Q: What is the target, and where does the binder sit on it?

A: It is a bacterial SnoaL-like domain-containing protein, and the sequence used may be just one domain. The site combines helices, strands and loops, with many aromatic and aliphatic side chains and several acidic ones.

Q: The target sequence is: MSIDTAEITAYLDRYARSLSDFDAEAAAGLWSIPGMIVDETFSGVLDSREAMAQGLEQSYPVYRKLGLASVGYDLLGEDHLTEGLVMVRVRWDFFDADGARLTDSIAHYLLRREDEGLRATVCVQTDDVEKLQALAAEKGVDLFAQEE

The starting design, a minibinder of 64 residues, is: PTERERVRELFPLVLAFYPMGGGGVYDPRDEDRDVDALYEILQLRGYHEITKEEIREILREYRS

How are replacements in this binder judged?

A: All structures and binding outcomes are computed predictions, not measurements. Each variant is built on the best design so far, the current lead, and compared with it.

Q: Does L44R weaken or strengthen the binder's grip?

A: It strengthens the predicted grip, and the variant becomes the current lead. In the binder's second helix, arginine rests against target Thr41 just as leucine does. Elsewhere, binder Phe17 gains contact with target Phe42, while binder Tyr18 trades a hydrogen bond to target Asp39 for packing against target Phe94 and Ser105. The local contact alone does not explain the gain.

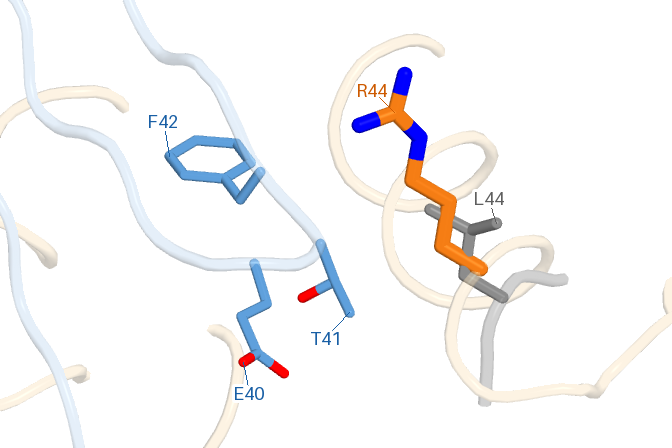
L44R beside target Glu40, Thr41 and Phe42, with the old side chain gray, the new one orange and target residues blue. The close-ups each come from a single predicted structure, whose polar contacts are dashed; the discussion ignores those that don't recur across predictions.

Q: What is the binding consequence of Y62T?

A: Greatly reduced binding is predicted, so tyrosine stays. Tyr62, in the binder's third helix, lies against target Phe144. With threonine, the binder cannot be placed reliably. A small, branched side chain may fail to replace the ring's packing, or may support the helix less well.

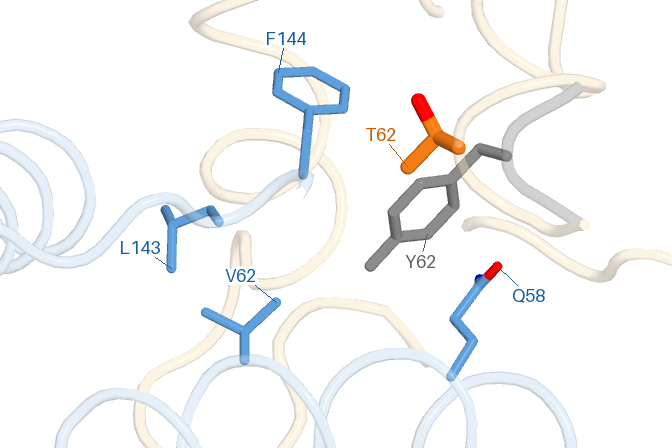
Y62T with target Gln58, Val62, Leu143 and Phe144.

Q: Would M20I/Y62D/R63S bind better or worse than the current lead?

A: Far worse, by prediction, and none of the three is kept. In the lead, binder loop residue Met20 touches target Leu19, binder Tyr62 meets target Phe144, and binder Arg63 hydrogen-bonds to target Gln58. The variant has no trustworthy bound arrangement. Losing the ring at position 62 is again a suspect, but the replacements cannot be judged separately.

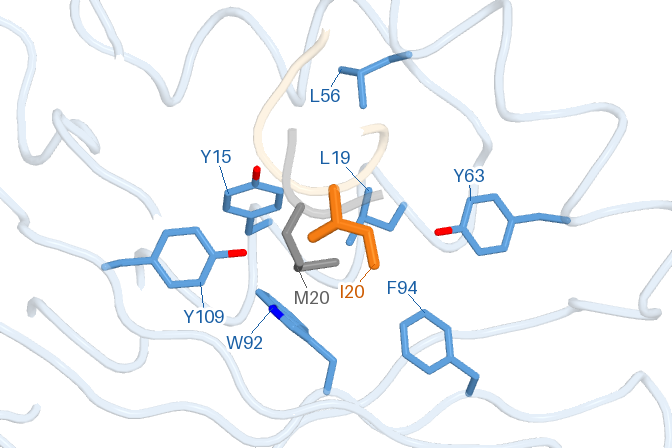
M20I among target Tyr15, Leu19, Tyr63, Trp92 and Phe94.

Q: Is F17A/P19A/Y62F a better binder, a worse one, or equivalent?

A: A better binder in the model, and all three carry forward. In the binder's first helix, Phe17 touches target Phe42 and Val129; Ala17 sits against target Asp128 and Val129, and its backbone hydrogen bond moves from target Tyr63 to Gln125. Binder position 19 makes only glancing contact either way. Binder Phe62 keeps target Phe144 and adds target Val62, nonpolar partners that suit a ring without a hydroxyl. Binder Tyr18 also regains its bond to target Asp39. No single replacement can take the credit.

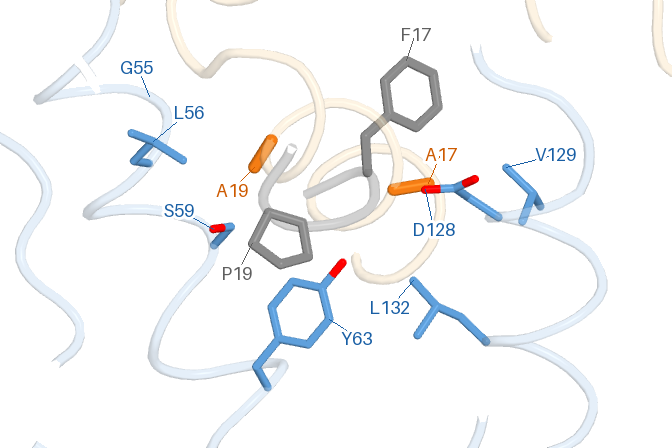
F17A/P19A with target Leu56, Ser59, Tyr63, Asp128 and Val129.

Q: What happens to affinity when V25Y is introduced?

A: Predicted affinity rises, making this the current lead. In the binder's loop, valine covers target strand residues Ile37, Phe42, Gly44 and Leu46. Tyrosine exchanges Ile37 for Val45 on that surface. Backbone hydrogen bonds also appear from binder Gly21 to target Tyr15 and from binder Tyr26 to target Gly55. The broad ring may lie well across the strand and help settle the loop.

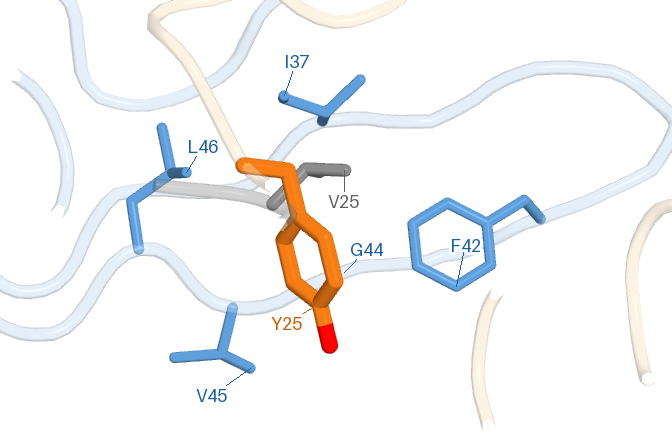
V25Y with target Ile37, Phe42, Gly44, Val45 and Leu46.

Q: Would V14I outcompete the current lead?

A: Probably not; they are modelled as evenly matched, and valine stays. Neither side chain makes lasting contact with the target from this first-helix position, so the extra carbon appears to have little to act on.

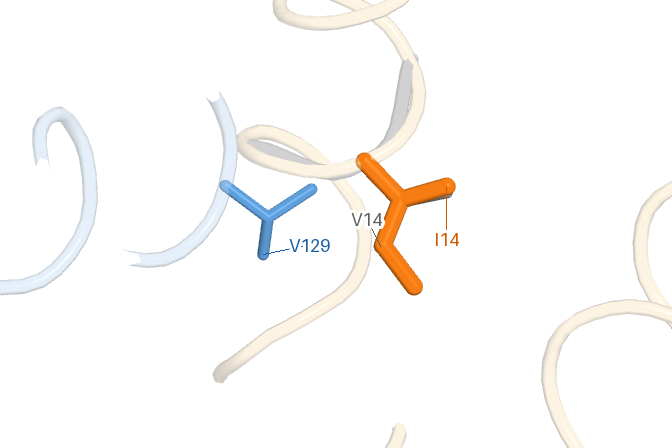
V14I shown with target Val129.

Q: Does F11I/A16Y/G24P tighten or loosen the grip?

A: It loosens the predicted grip and is set aside. In the binder's first helix, Ile11 loses the contact that Phe11 makes with target Phe144. Binder Tyr16 keeps alanine's backbone bond to target Tyr63 and its contact with target Val62, but otherwise packs against target Gln58 and Ser59 instead of Tyr63. In the binder's loop, Pro24 presses on target Met52 and Leu56, which glycine only brushes. Lost aromatic packing, crowding or a stiffer loop could each outweigh the new contacts.

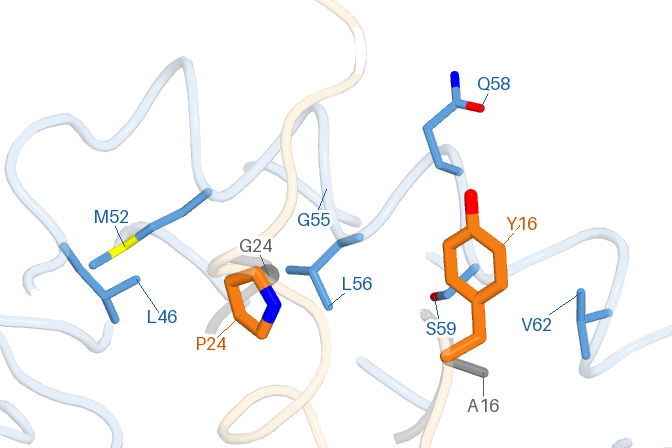
A16Y/G24P with target Met52, Leu56, Gln58, Ser59 and Val62.

Q: What does Y25I mean for binding?

A: Reduced binding is expected, so Tyr25 remains in the binder. Isoleucine reaches target Ile37 and keeps Phe42 and Gly44, but gives up Val45 and Leu46. The bond from binder Gly21 to target Tyr15 also goes. New contacts elsewhere, including a salt bridge from binder Arg33 to target Asp47, do not compensate. Being hydrophobic seems insufficient here without the ring's reach.

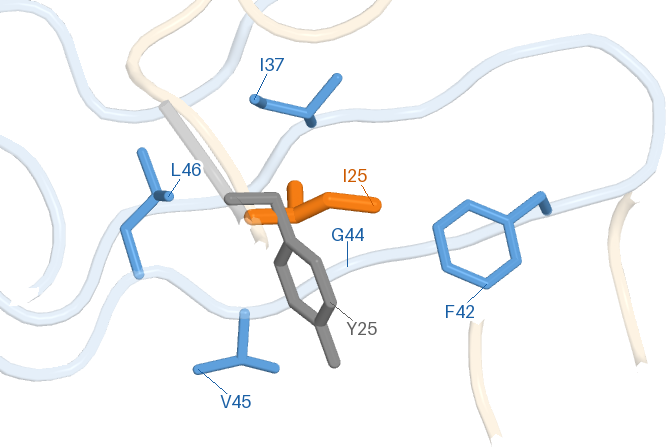
Y25I with target Ile37, Phe42, Gly44, Val45 and Leu46.

Q: Would M20L bind better or worse than the current lead?

A: Neither; it is predicted to bind about the same, and methionine stays. Binder Met20 nestles against target Leu19, Tyr60 and Tyr63, whereas leucine meets target Tyr63 and Phe94. This largely aromatic pocket seems able to house either nonpolar side chain.

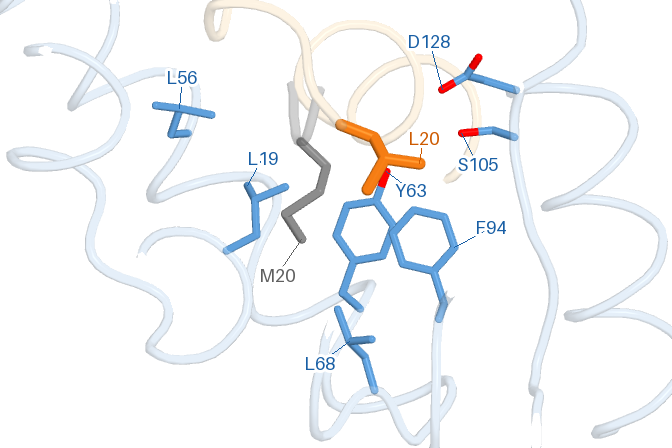
M20L among target Leu19, Leu56, Tyr63, Leu68 and Phe94.

Q: How does Y25E rate: better, worse or equivalent?

A: It is a worse binder in the prediction and is not kept. Of the target strand residues under the tyrosine, glutamate retains only Phe42, and the binder loop loses its backbone bonds to target Tyr15 and Gly55. A carboxylate is probably a poor cover for this mostly nonpolar patch.

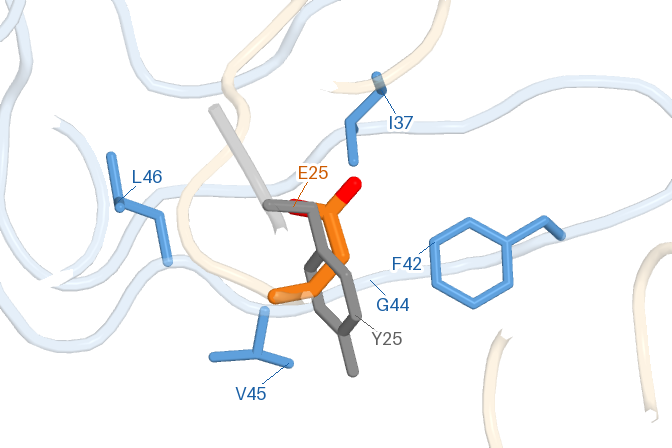
Y25E with target Ile37, Phe42, Gly44, Val45 and Leu46.

Q: How does affinity respond to D27Y?

A: Computed affinity falls, so aspartate stays. Binder loop residue Asp27 sits against Ala51 on a target helix, while tyrosine leaves that contact and only grazes target Asp47. Binder Gly21 loses its bond to target Tyr15 as well. The larger residue may not fit where the short one does.

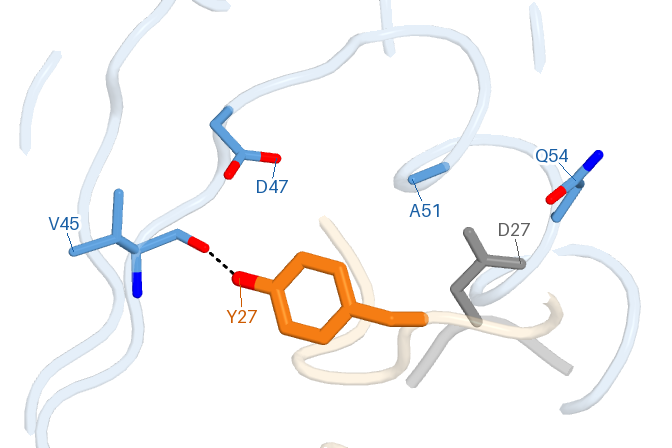
D27Y with target Val45, Asp47, Ala51 and Gln54.

Q: Would Y18L beat the current lead for the target?

A: Probably not; the predictions put them level, and tyrosine is retained. From the binder's first helix, Tyr18 contacts target Ile37, Asp39 and Phe42 and hydrogen-bonds to target Asp39 and Thr41. Leucine keeps only the Phe42 contact. Those bonds may bring little net benefit over bonds to water, or new packing elsewhere, such as binder Pro12 against target Val62, may offset their loss.

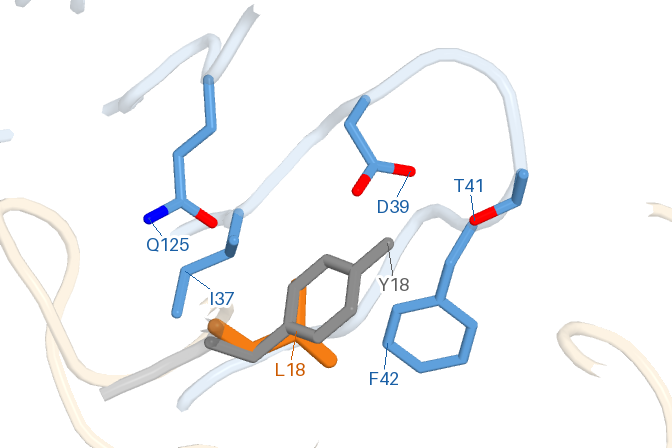
Y18L with target Ile37, Asp39, Thr41 and Phe42.

Q: Does A37E weaken or strengthen the hold on the target?

A: Neither; the modelled hold is essentially unchanged, and alanine stays. Ala37, in the binder's second helix, leans on target Phe42, which glutamate hardly touches. Binder Arg44 gains a hydrogen bond to the backbone of target Thr41, while bonds to target Tyr15, Val45 and Gly55 disappear. This suggests that none of those lost bonds is indispensable.

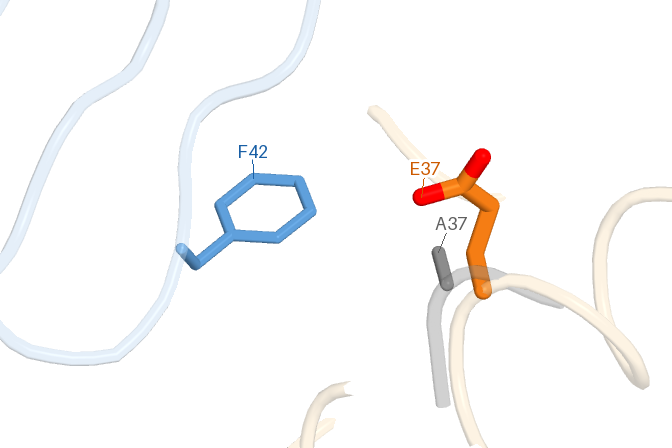
A37E beside target Phe42.

Q: What is the effect of R29H on binding?

A: Binding is predicted to be unaltered, so the lead keeps arginine. Binder loop residue Arg29 contacts target Glu50 and Gln54, forming a salt bridge with the glutamate. Histidine merely skims target Gln54. The bridge apparently adds little, as is common for charge pairs exposed to water.

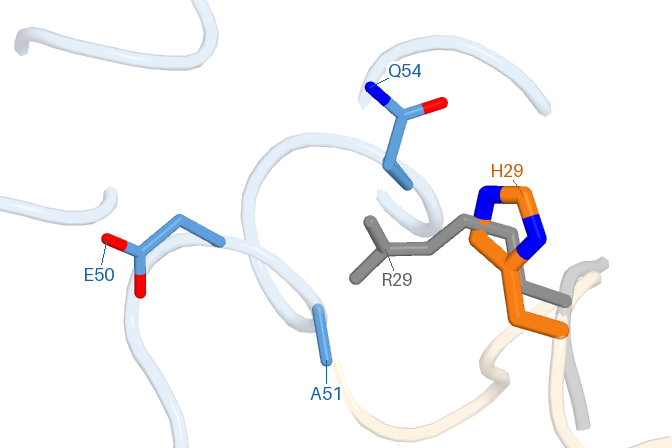
R29H with target Glu50, Ala51 and Gln54.

Q: Would Y26F bind better or worse than the current lead?

A: Far better, according to the prediction, and it becomes the current lead. This binder loop position keeps its backbone hydrogen bond to target Gln58 and loses the one to target Gly55. The gains lie elsewhere: binder Tyr25, Pro28 and Glu40 pick up target Ile37, Gln58 and Phe42, respectively. Removing the hydroxyl may let the loop seat differently, though the residue's own contacts do not explain so large a change.

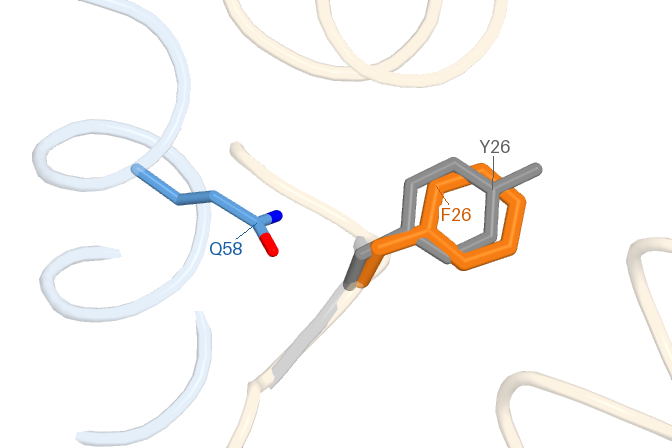
Y26F beside target Gln58.

Q: On this new lead, is V14I better, worse or equivalent?

A: Equivalent in predicted binding, and valine again stays. Binder Val14 now just brushes target Val129, while isoleucine finds no consistent partner. The position still appears peripheral to the interface.

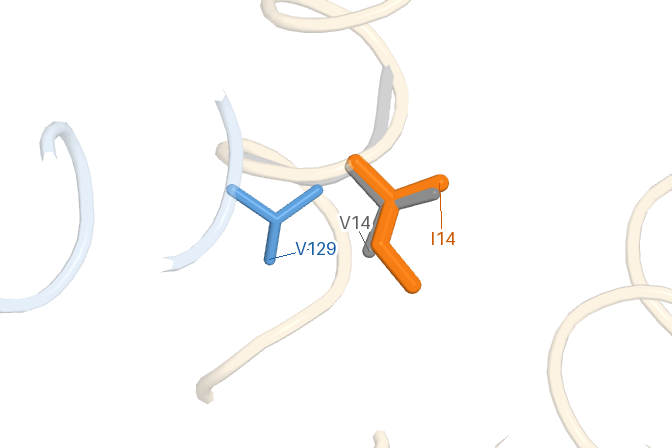
V14I shown with target Val129.

Q: What happens to affinity with G21W?

A: Predicted affinity falls, so glycine is kept. In the binder's loop, the Gly21 backbone hydrogen-bonds to target Tyr15 and Tyr109. Tryptophan adds packing against target Trp92 and Phe94 but retains only the bond to Tyr109. Its bulk may displace the loop, or the backbone may need a shape that glycine adopts more easily.

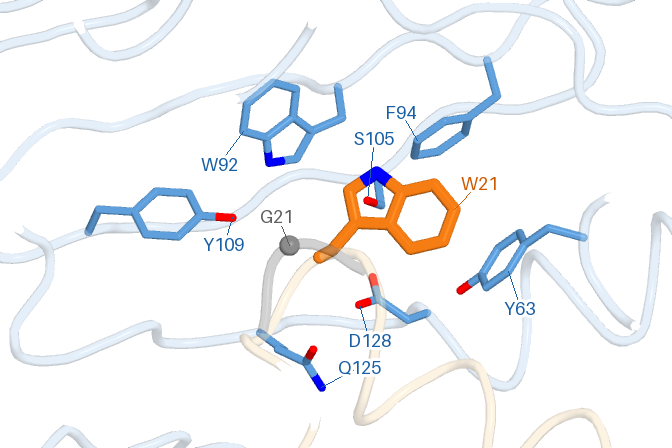
G21W among target Tyr63, Trp92, Phe94 and Tyr109.

Q: Which design comes out best overall?

A: The one carrying F17A/P19A/V25Y/Y26F/L44R/Y62F. It is predicted to bind far better than the start, with a confidently modelled interface.

Its sequence is: PTERERVRELFPLVLAAYAMGGGGYFDPRDEDRDVDALYEILQRRGYHEITKEEIREILREFRS

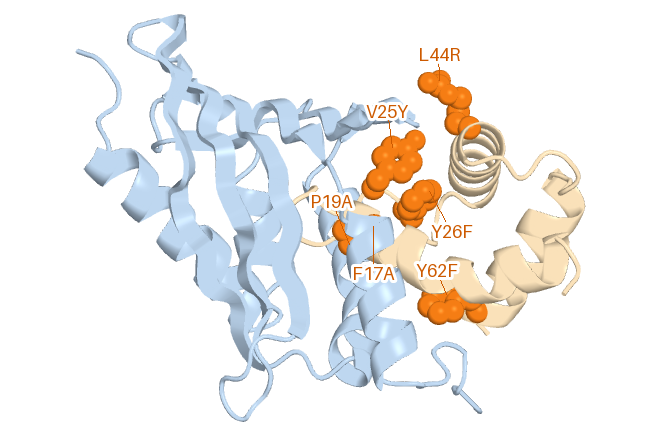
The whole final complex, with the target pale blue, the binder pale orange and side chains that differ from the start as orange spheres.

Q: What does this target want from a binder?

A: The predictions favor a closely fitted loop with nonpolar packing around it. In that binder loop, they favor methionine or leucine at 20 for the pocket around target Tyr63, glycine at 21, and tyrosine at 25 across the target strand from Phe42 to Leu46. Phenylalanine is strongly preferred to tyrosine at binder position 26, and aspartate does better than tyrosine at 27.

On the binder's helices, Phe11 and Phe62 meet target Phe144, Leu13 lies against target Leu132 and Ala136, and Ala16 fits against target Val62 and Tyr63. Arginine is favored over leucine at binder position 44, while alanines at 17 and 19 are supported only together with Y62F. Binder positions 14, 18, 29 and 37 tolerate the replacements tried, even where hydrogen bonds or a salt bridge vanish.

The predictions argue against removing the binder's rings at 25 and 62, putting bulky aromatics at 21 or 27, and combining F11I/A16Y/G24P. Large side chains appear to help where the target offers a matching surface, and to hurt where they disturb the loop's fit.